# Reading a minibinder's interface with a ribosomal subunit interface protein

The surface covered by this binder is formed by two helices and their neighbouring loops on the ribosomal subunit interface protein of Candidatus Harrisonbacteria. The binder is a helical protein of 75 residues. Every structure and verdict here reflects how a computer model sees the interface, and none is a laboratory measurement.

Target sequence, possibly one domain of the protein: MKINIKTKNFDLTPIIKEYVEEKIGSLSKLVEKYGDVIVDVEASKPSMHHNKGDKVFYAEANLDLPNKLLRAENSDFDIYVAINGVKDKLRQEILKYKDQQSDH

Starting binder: DEKEEVKELFDEISEIIDELIEKYPNNEEVRALFKILLRIAHDYADSENEYDYSEIYEELEELKEEAEKVIEELQ

Co-folded model of the target and the binder:
Amino acid sequence: MKINIKTKNFDLTPIIKEYVEEKIGSLSKLVEKYGDVIVDVEASKPSMHHNKGDKVFYAEANLDLPNKLLRAENSDFDIYVAINGVKDKLRQEILKYKDQQSDH
Amino acid sequence: DEKEEVKELFDEISEIIDELIEKYPNNEEVRALFKILLRIAHDYADSENEYDYSEIYEELEELKEEAEKVIEELQ
Repeated sequence: MKINIKTKNFDLTPIIKEYVEEKIGSLSKLVEKYGDVIVDVEASKPSMHHNKGDKVFYAEANLDLPNKLLRAENSDFDIYVAINGVKDKLRQEILKYKDQQSDH
Repeated sequence: DEKEEVKELFDEISEIIDELIEKYPNNEEVRALFKILLRIAHDYADSENEYDYSEIYEELEELKEEAEKVIEELQ
């Protein structure tokens, strides 16, 4: 599994980079039979929150599998929680994809 | 709110340890600090865990003390 990471409006620090690689990389066993798949991860801090003054992080992952692009996204005021939610949702998308393949 | 206090302390310590890992990427003590911080990040962010945030806060304060000791040793 190859993981590409992009950040917008905040720094991709060593701890965030390693956290993303471990969280998303935890899914590698589920997709190892498809070879060296590519996951594009984007994390961003949107413009100022107008209603509450809270900061909200947005994260998404796009996993390129045979015949399908799987996508998951999540937001939280904490970047680590946002990324963990992406991992959980992407895991569910992978399991759904594999069930669809097993119908063959 | 306890969650926000934990997050603020985590971010403070992350800044310290990120600088250490960039300066001393092969130092065993720095790597140990980084691994502990990373474990806390996983524990804190896992949506299926119920946390005692006061316990996490104590772990973070201990980690900060250890980081400060390592900084003194490397000077």

One target helix presents P14, I15, E18, Y19, E22 and K23, with T13 in the loop before it. The other presents Y80, V81 and N84, preceded by loop residues F77 and D78. All replacements are in the binder, and each design is compared with the working design, the best so far, beginning with the starting binder.

## The two binder helices

Does the K3L/E22L/L38F/A41L variant hold on to the target more tightly?

Prediction: Seemingly not; its grip loosens greatly. Binder L38 originally lies against target I15, E18, Y19 and E22, and A41 against target Y19 and Y80. Binder E22 touches target P14, while K3 has no lasting contact. The variant cannot be placed reliably. Larger side chains at 38 and 41 may crowd the interface, but no replacement can be blamed alone.

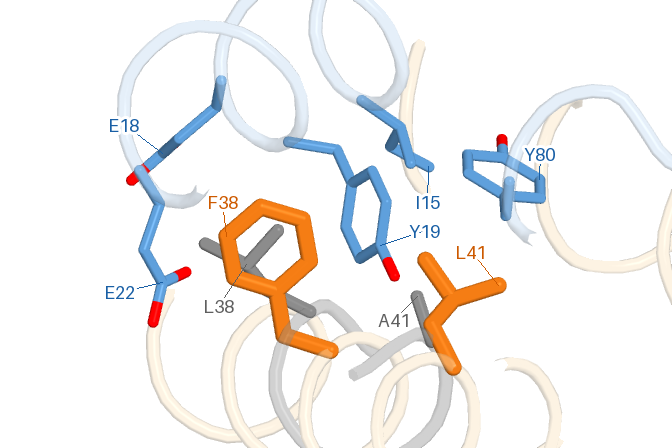
L38F and A41L near target I15, E18, Y19, E22 and Y80, with old side chains gray, new ones orange and target residues blue. Here and below, any dashes link polar atoms that lie close in one sampled model; some don't hold up in repeat predictions, and the text doesn't count them.

What does F10I/D18N/L37F/A41M do to the interaction with the target?

Prediction: It tightens the interaction, and this becomes the working design. Binder N18 keeps the aspartate's packing on target P14 and I15 and its hydrogen bond to the I15 backbone, and also reaches T13. Binder I10, F37 and M41 keep their predecessors' partners. Elsewhere, binder I17 gains target I15 and A45 gains N84, while L38 loses target I15 and E22. Flexible methionine may fill the space by target Y19 and Y80 better than alanine, though the credit belongs to the set.

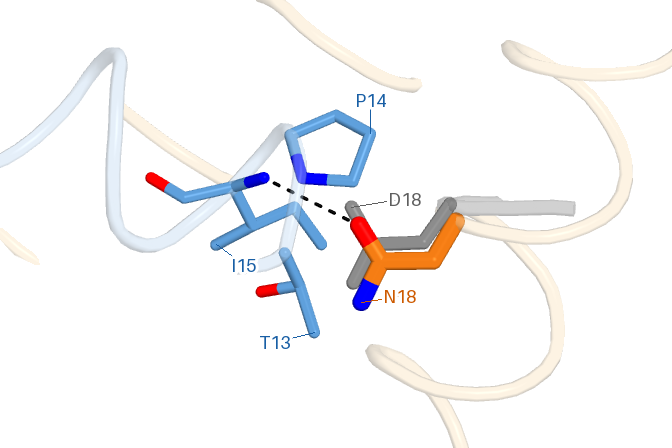
D18N beside target T13, P14 and I15.

Is I21D/E22D/F34Y/Y44H expected to increase the binder's affinity for the target?

Prediction: No; a large decrease is expected, with no dependable bound arrangement. In the working design, binder I21 and F34 cover target P14, which binder E22 only grazes. F34 also meets target I15 and E18, and binder Y44 hydrogen-bonds to target D78. Bringing a charge and a hydroxyl to the nonpolar proline patch is one plausible cost.

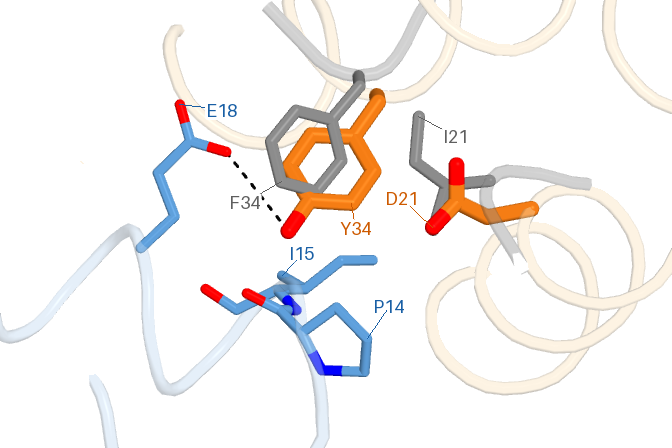
F34Y and I21D around target P14, I15 and E18.

## The faces of the target helices

Before F37M/L38V goes on an order sheet, does it hurt binding?

Prediction: No, it helps, and both replacements enter the working design. Binder M37 rests on target I15, as the phenylalanine did. V38 meets target I15 and E18 where leucine met E18 and Y19, and binder A45 loses target N84. A flexible chain beside a compact one may fit more closely around target I15, although their effects cannot be separated.

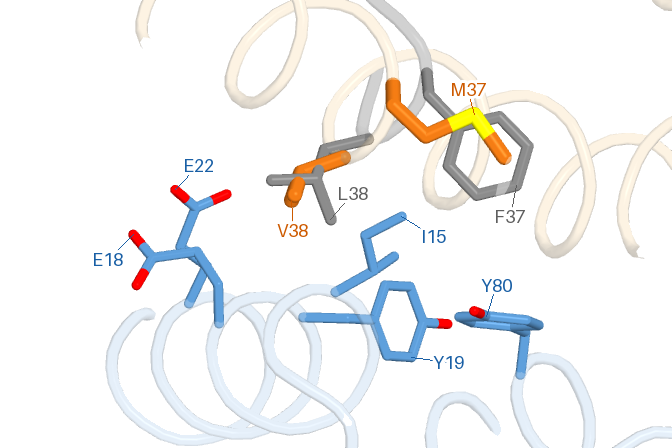
L38V and F37M with target I15, E18, Y19, E22 and Y80.

Does the F34H/Y44H variant grip the target more tightly?

Prediction: Seemingly not; its grip loosens. Binder H34 keeps the phenylalanine's partners and adds hydrogen bonds to target E18 and the P14 backbone. H44 still hydrogen-bonds to target D78 but no longer packs against it. Binder E22 leaves target P14, while A45 regains N84. The new bonds may not repay the cost of stripping water from polar groups and shrinking both rings.

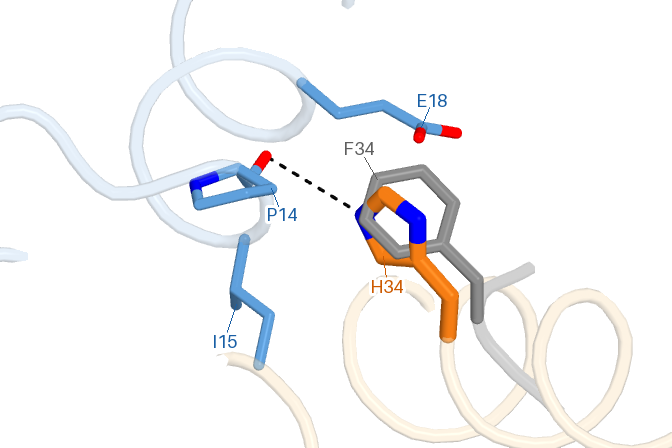
F34H against target P14, I15 and E18.

What does V6A/E29D/A32G/M41V do to the interaction?

Prediction: Nothing notable; the interaction holds, and the working design stays. Binder positions 6, 29 and 32 have no stable target contact before or after. V41 reaches target Y19 and Y80 just as methionine does, suggesting that a shorter nonpolar chain can serve. Binder K7 picks up target D78, while V38 loses I15.

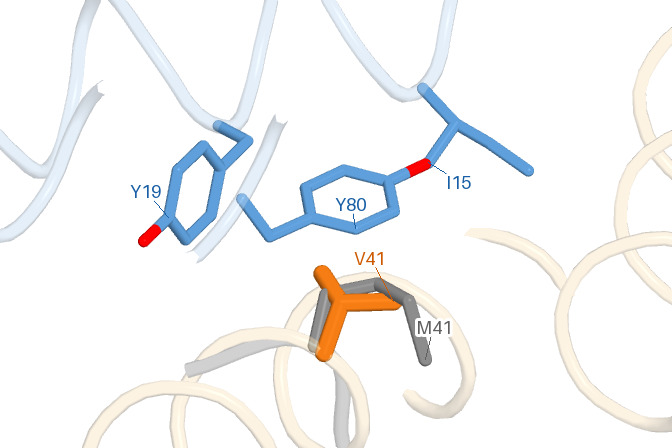
M41V near target I15, Y19 and Y80.

## Charges around the rim

Is E28K/K35R expected to raise affinity?

Prediction: No; no real change is expected. Neither original residue engages the target steadily, and binder K28 stays clear. R35 forms salt bridges with target E18 and E22, but exposed charge pairs compete with water, which may explain the lack of benefit.

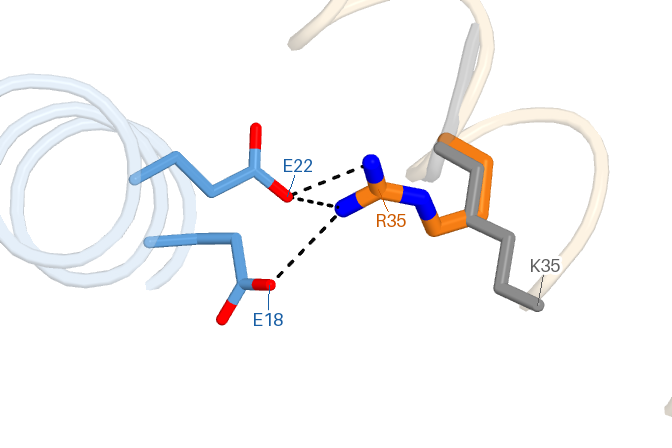
K35R with target E18 and E22.

Does E22R/R39D hurt binding?

Prediction: No, it is essentially neutral. Binder R22 lies against target P14 as the glutamate did, so the sign of the charge seems unimportant there. D39 puts a negative charge near target E22, where arginine had no lasting contact, yet no clear penalty appears.

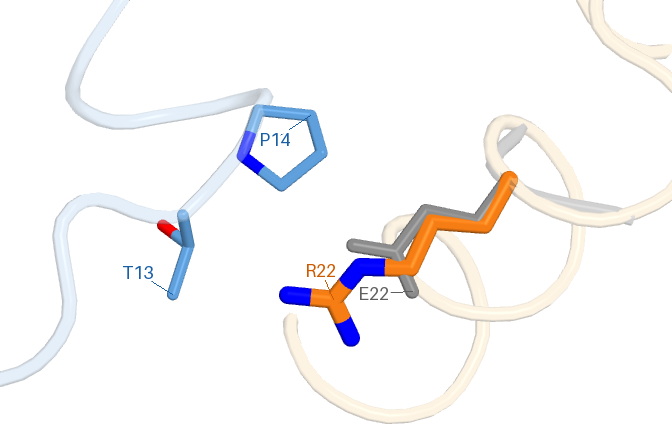
E22R beside target T13 and P14.

## The centre and its margins

Does the E22M/V38K/M41Y/A45Y variant hold the target more tightly?

Prediction: Seemingly not; its grip is far looser, and its placement is uncertain. Binder E22 normally touches target P14, V38 meets I15 and E18, M41 meets Y19 and Y80, and A45 meets Y80 and V81. A lysine by the isoleucine and bulky rings by the target's tyrosines could each prevent close approach.

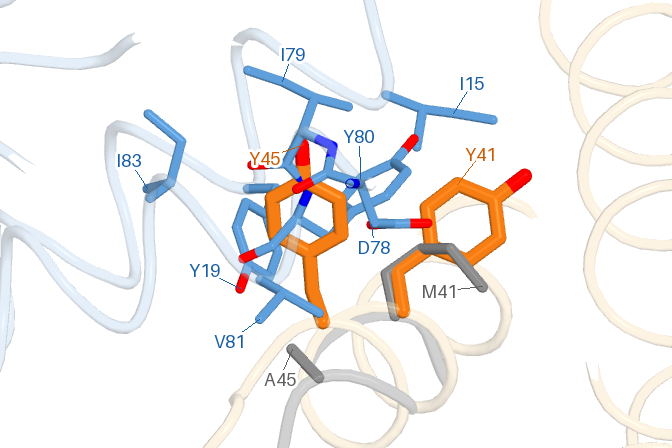
A45Y and M41Y, laid onto the working design's pose, with target I15, Y19, D78, I79, Y80, V81 and I83.

What does E5R/K35R do to the interaction?

Prediction: Nothing notable; it holds. Neither binder position has a persistent target contact before or after. The earlier salt bridges from R35 do not recur, which suggests that they are incidental.

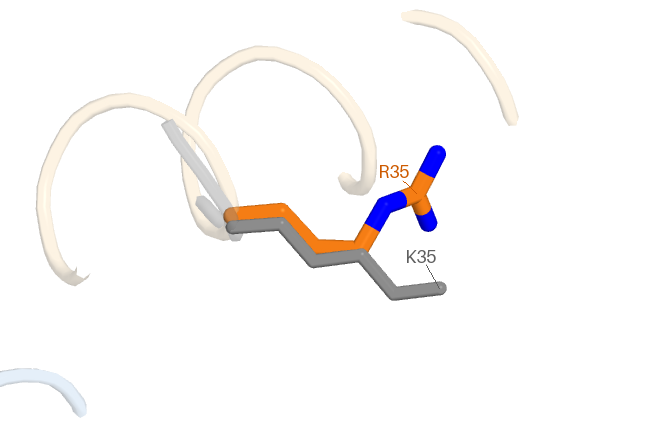
K35R, with no target residue close enough to be drawn.

Is V6A/N18D/M37I/M41V expected to increase affinity?

Prediction: No; it should stay about the same. Binder D18 preserves the asparagine's contacts, including the bond to the target I15 backbone, and adds a hydrogen bond to T13. Binder I37 and V41 keep the methionines' partners, A6 stays out of contact, and K7 forms a salt bridge with target D78. These conservative exchanges seem to preserve the fit, with no net gain from the added polar contacts.

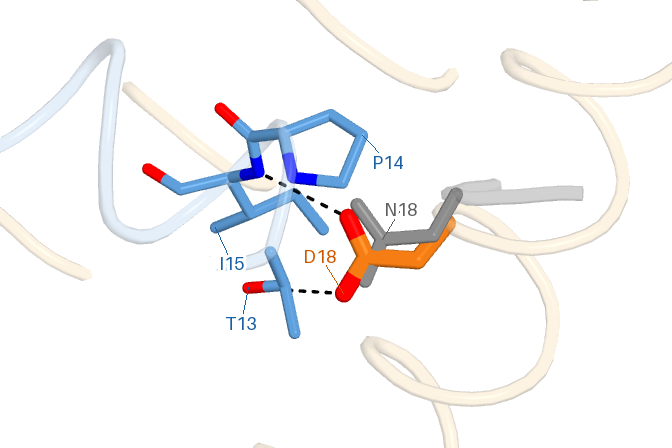
N18D beside target T13, P14 and I15.

Would F34I/V38H/Y44I/D46E hurt binding?

Prediction: Yes, binding suffers badly, and no trustworthy complex emerges. The replacements remove the binder's ring over target P14 and I15, put a polar ring beside I15, and delete the hydroxyl available to target D78. They also lengthen binder D46, which pairs with target K23. Any of the first three could plausibly do harm.

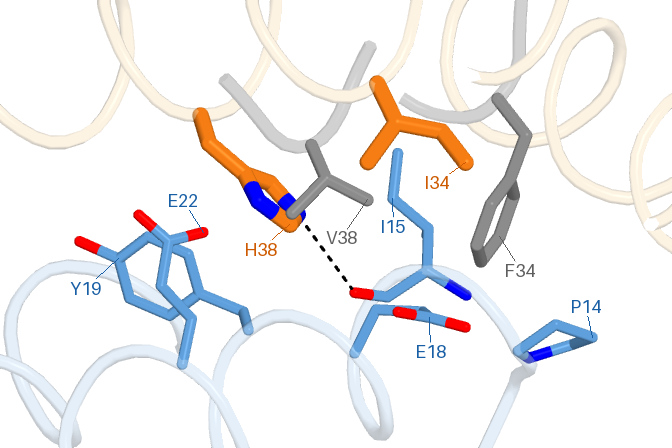
V38H and F34I with target P14, I15, E18, Y19 and E22.

## Around target P14 and K23

Does the I21V/E22Q variant hold on more tightly?

Prediction: Seemingly not; its grip stays similar. Binder V21 still sits against target P14, while Q22 only brushes it. A slightly smaller nonpolar side chain apparently covers the proline well enough.

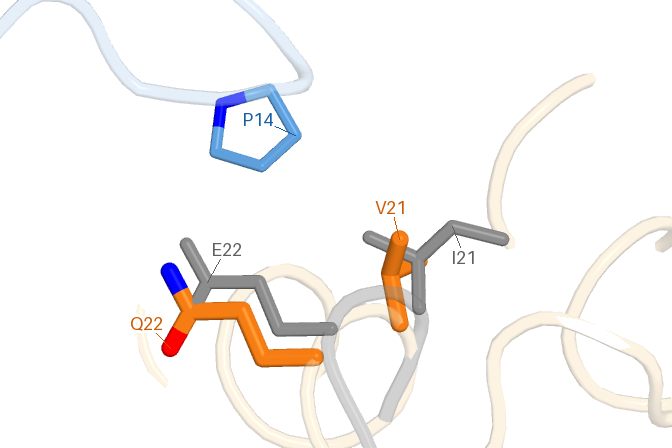
I21V and E22Q next to target P14.

What does E22P/D46E do to the interaction?

Prediction: Nothing notable; it holds. Binder P22 gives up the contact with target P14, which therefore looks dispensable, even though proline can also disturb a helix. Binder E46 keeps the salt bridge to target K23, and A45 gains N84.

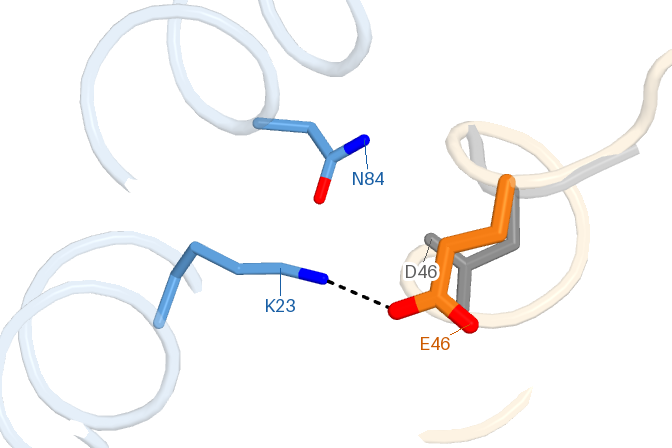
D46E near target K23 and N84.

Is S14L/N18L/A45N/D46E expected to raise affinity?

Prediction: No; a large decrease is expected, and the binder finds no convincing position. Leucine at binder 18 cannot make the asparagine's hydrogen bond to the target I15 backbone. L14 adds bulk where serine grazes target I15 and Y80, and N45 brings polarity to Y80 and V81. D46E was tolerated earlier, so suspicion falls on the other three.

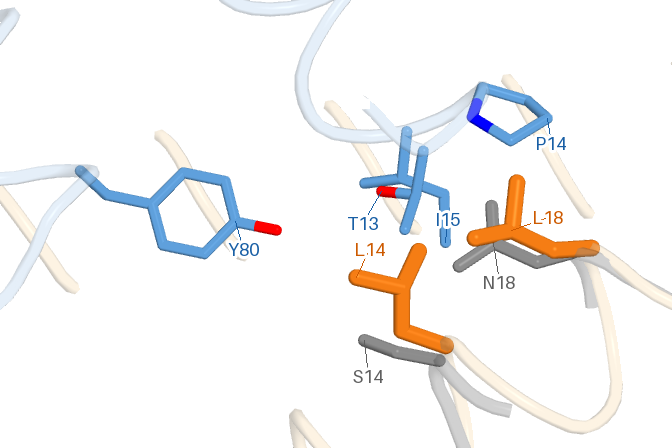
N18L and S14L, laid onto the working design's pose, with target T13, P14, I15 and Y80.

## Along the target helix from P14 to K23

Does I21L/F34Y/H42R/A45V hurt binding?

Prediction: Yes, it suffers severely, leaving no reliable bound structure. Binder H42 normally packs on target Y19, E22 and K23 and hydrogen-bonds to E22 and K23, whereas arginine could repel that lysine. The other replacements reshape the cover over target P14 and add bulk by Y80 and V81. The individual causes remain unresolved.

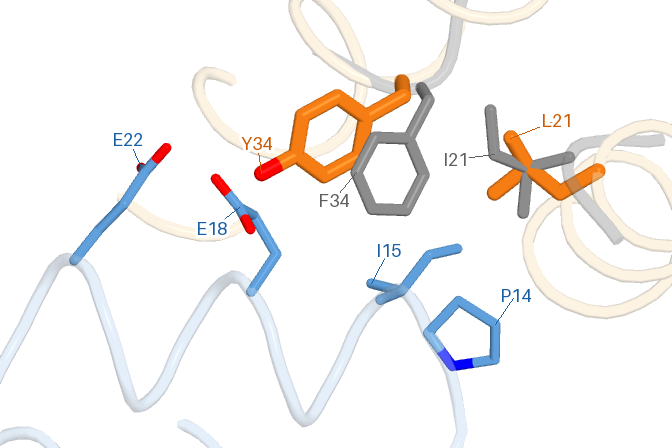
F34Y and I21L, laid onto the working design's pose, with target P14, I15, E18 and E22.

Does the F34S/V38A variant grip more tightly?

Prediction: Seemingly not; its grip loosens greatly. Binder S34 trades the ring's packing on target P14, I15 and E18 for a hydrogen bond to E18. A38 leaves target I15 and E18 and only skims Y19. Binder E22 loses target P14, and H42 loses its packing on Y19 and its bond to target E22. Shrinking both side chains probably leaves the nonpolar patch underfilled.

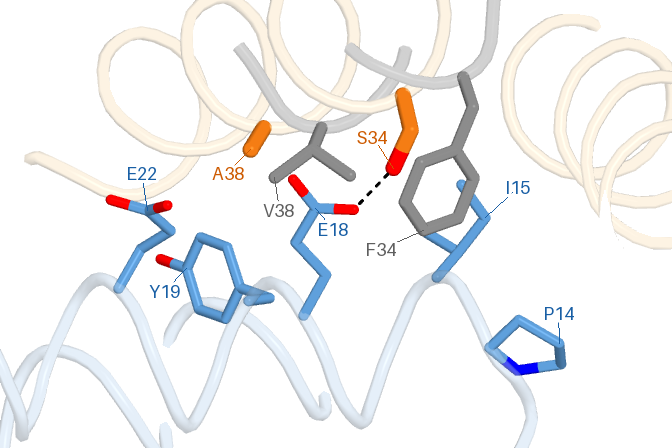
F34S and V38A with target P14, I15, E18, Y19 and E22.

What does F34L/V38H/H42S/D46Q do to the interaction?

Prediction: It loosens the interaction greatly. Binder L34 misses target P14. H38 hydrogen-bonds to target E22 and the I15 backbone, but packs on E18 and Y19 instead of I15. S42 retains only a hydrogen bond to target K23, and Q46 loses the salt bridge. Binder A45 loses target Y80 and gains N84, while R31 pairs with target E18. Again, new polar contacts seem a poor exchange for packing.

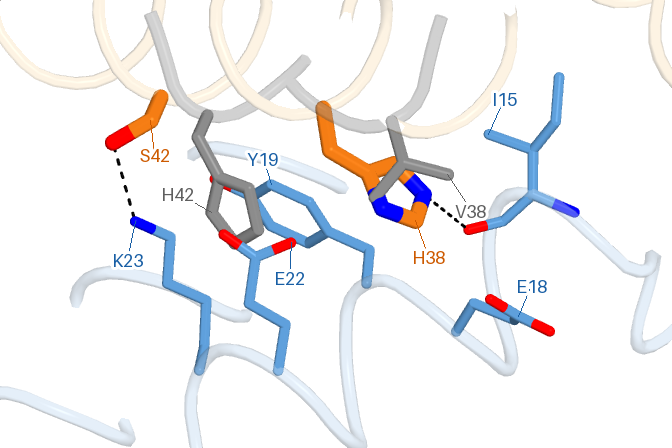
V38H and H42S with target I15, E18, Y19, E22 and K23.

Is F34V/M41V expected to increase affinity?

Prediction: No; a decrease is expected. Binder V34 loses target P14 and scarcely reaches I15 and E18, while V41 keeps Y19 and Y80. Binder E22 loses target P14, H42 stops packing on target E22, and K7 gains D78. Since M41V appeared in two neutral designs, losing the phenylalanine is the likelier cause.

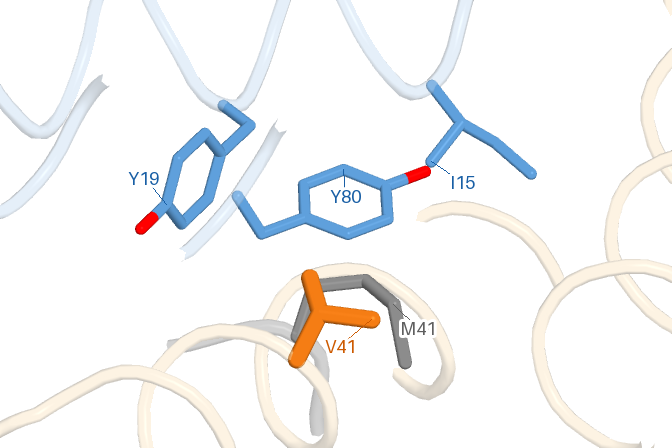
M41V near target I15, Y19 and Y80.

## What this target wants from a binder

The best design overall carries F10I/D18N/L37M/L38V/A41M. It is predicted to bind far better than the starting binder, with a confidently modelled interface.

Final binder: DEKEEVKELIDEISEIINELIEKYPNNEEVRALFKIMVRIMHDYADSENEYDYSEIYEELEELKEEAEKVIEELQ

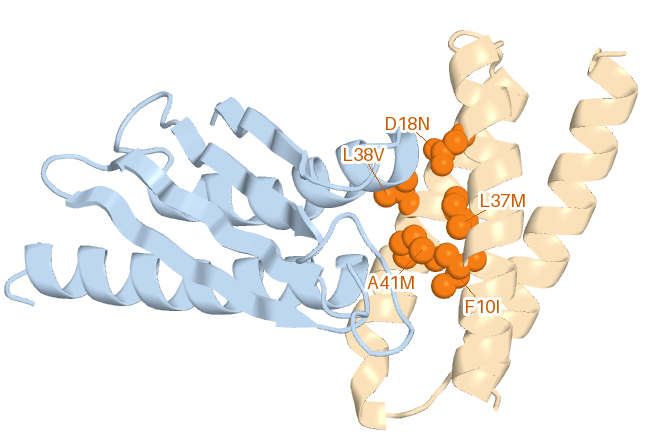
The final complex, with the target pale blue, the binder pale orange and side chains that differ from the start as orange spheres.

The predictions favor close nonpolar cover over target P14 and I15. The strongest case is for phenylalanine at binder 34, since every design replacing it fares worse, though always alongside other replacements. Around it they favor I17, isoleucine or valine at 21, methionine or isoleucine at 37, and valine at 38. Position 18 suits asparagine or aspartate, which can bond to the target I15 backbone.

Toward target Y19, Y80 and V81, they favor methionine or valine at binder 41 and a small alanine at 45. They also support keeping H42 by target E22 and K23, Y44 by target D78, and an acidic residue at 46 opposite target K23, although these too are only tested in combinations.

Binder 22 accepts varied side chains, and the rim charges tried bring no predicted gain. The changes to avoid are those that crowd binder 38, 41 or 45, hollow out 34 and 38, or trade nonpolar packing for extra hydrogen bonds.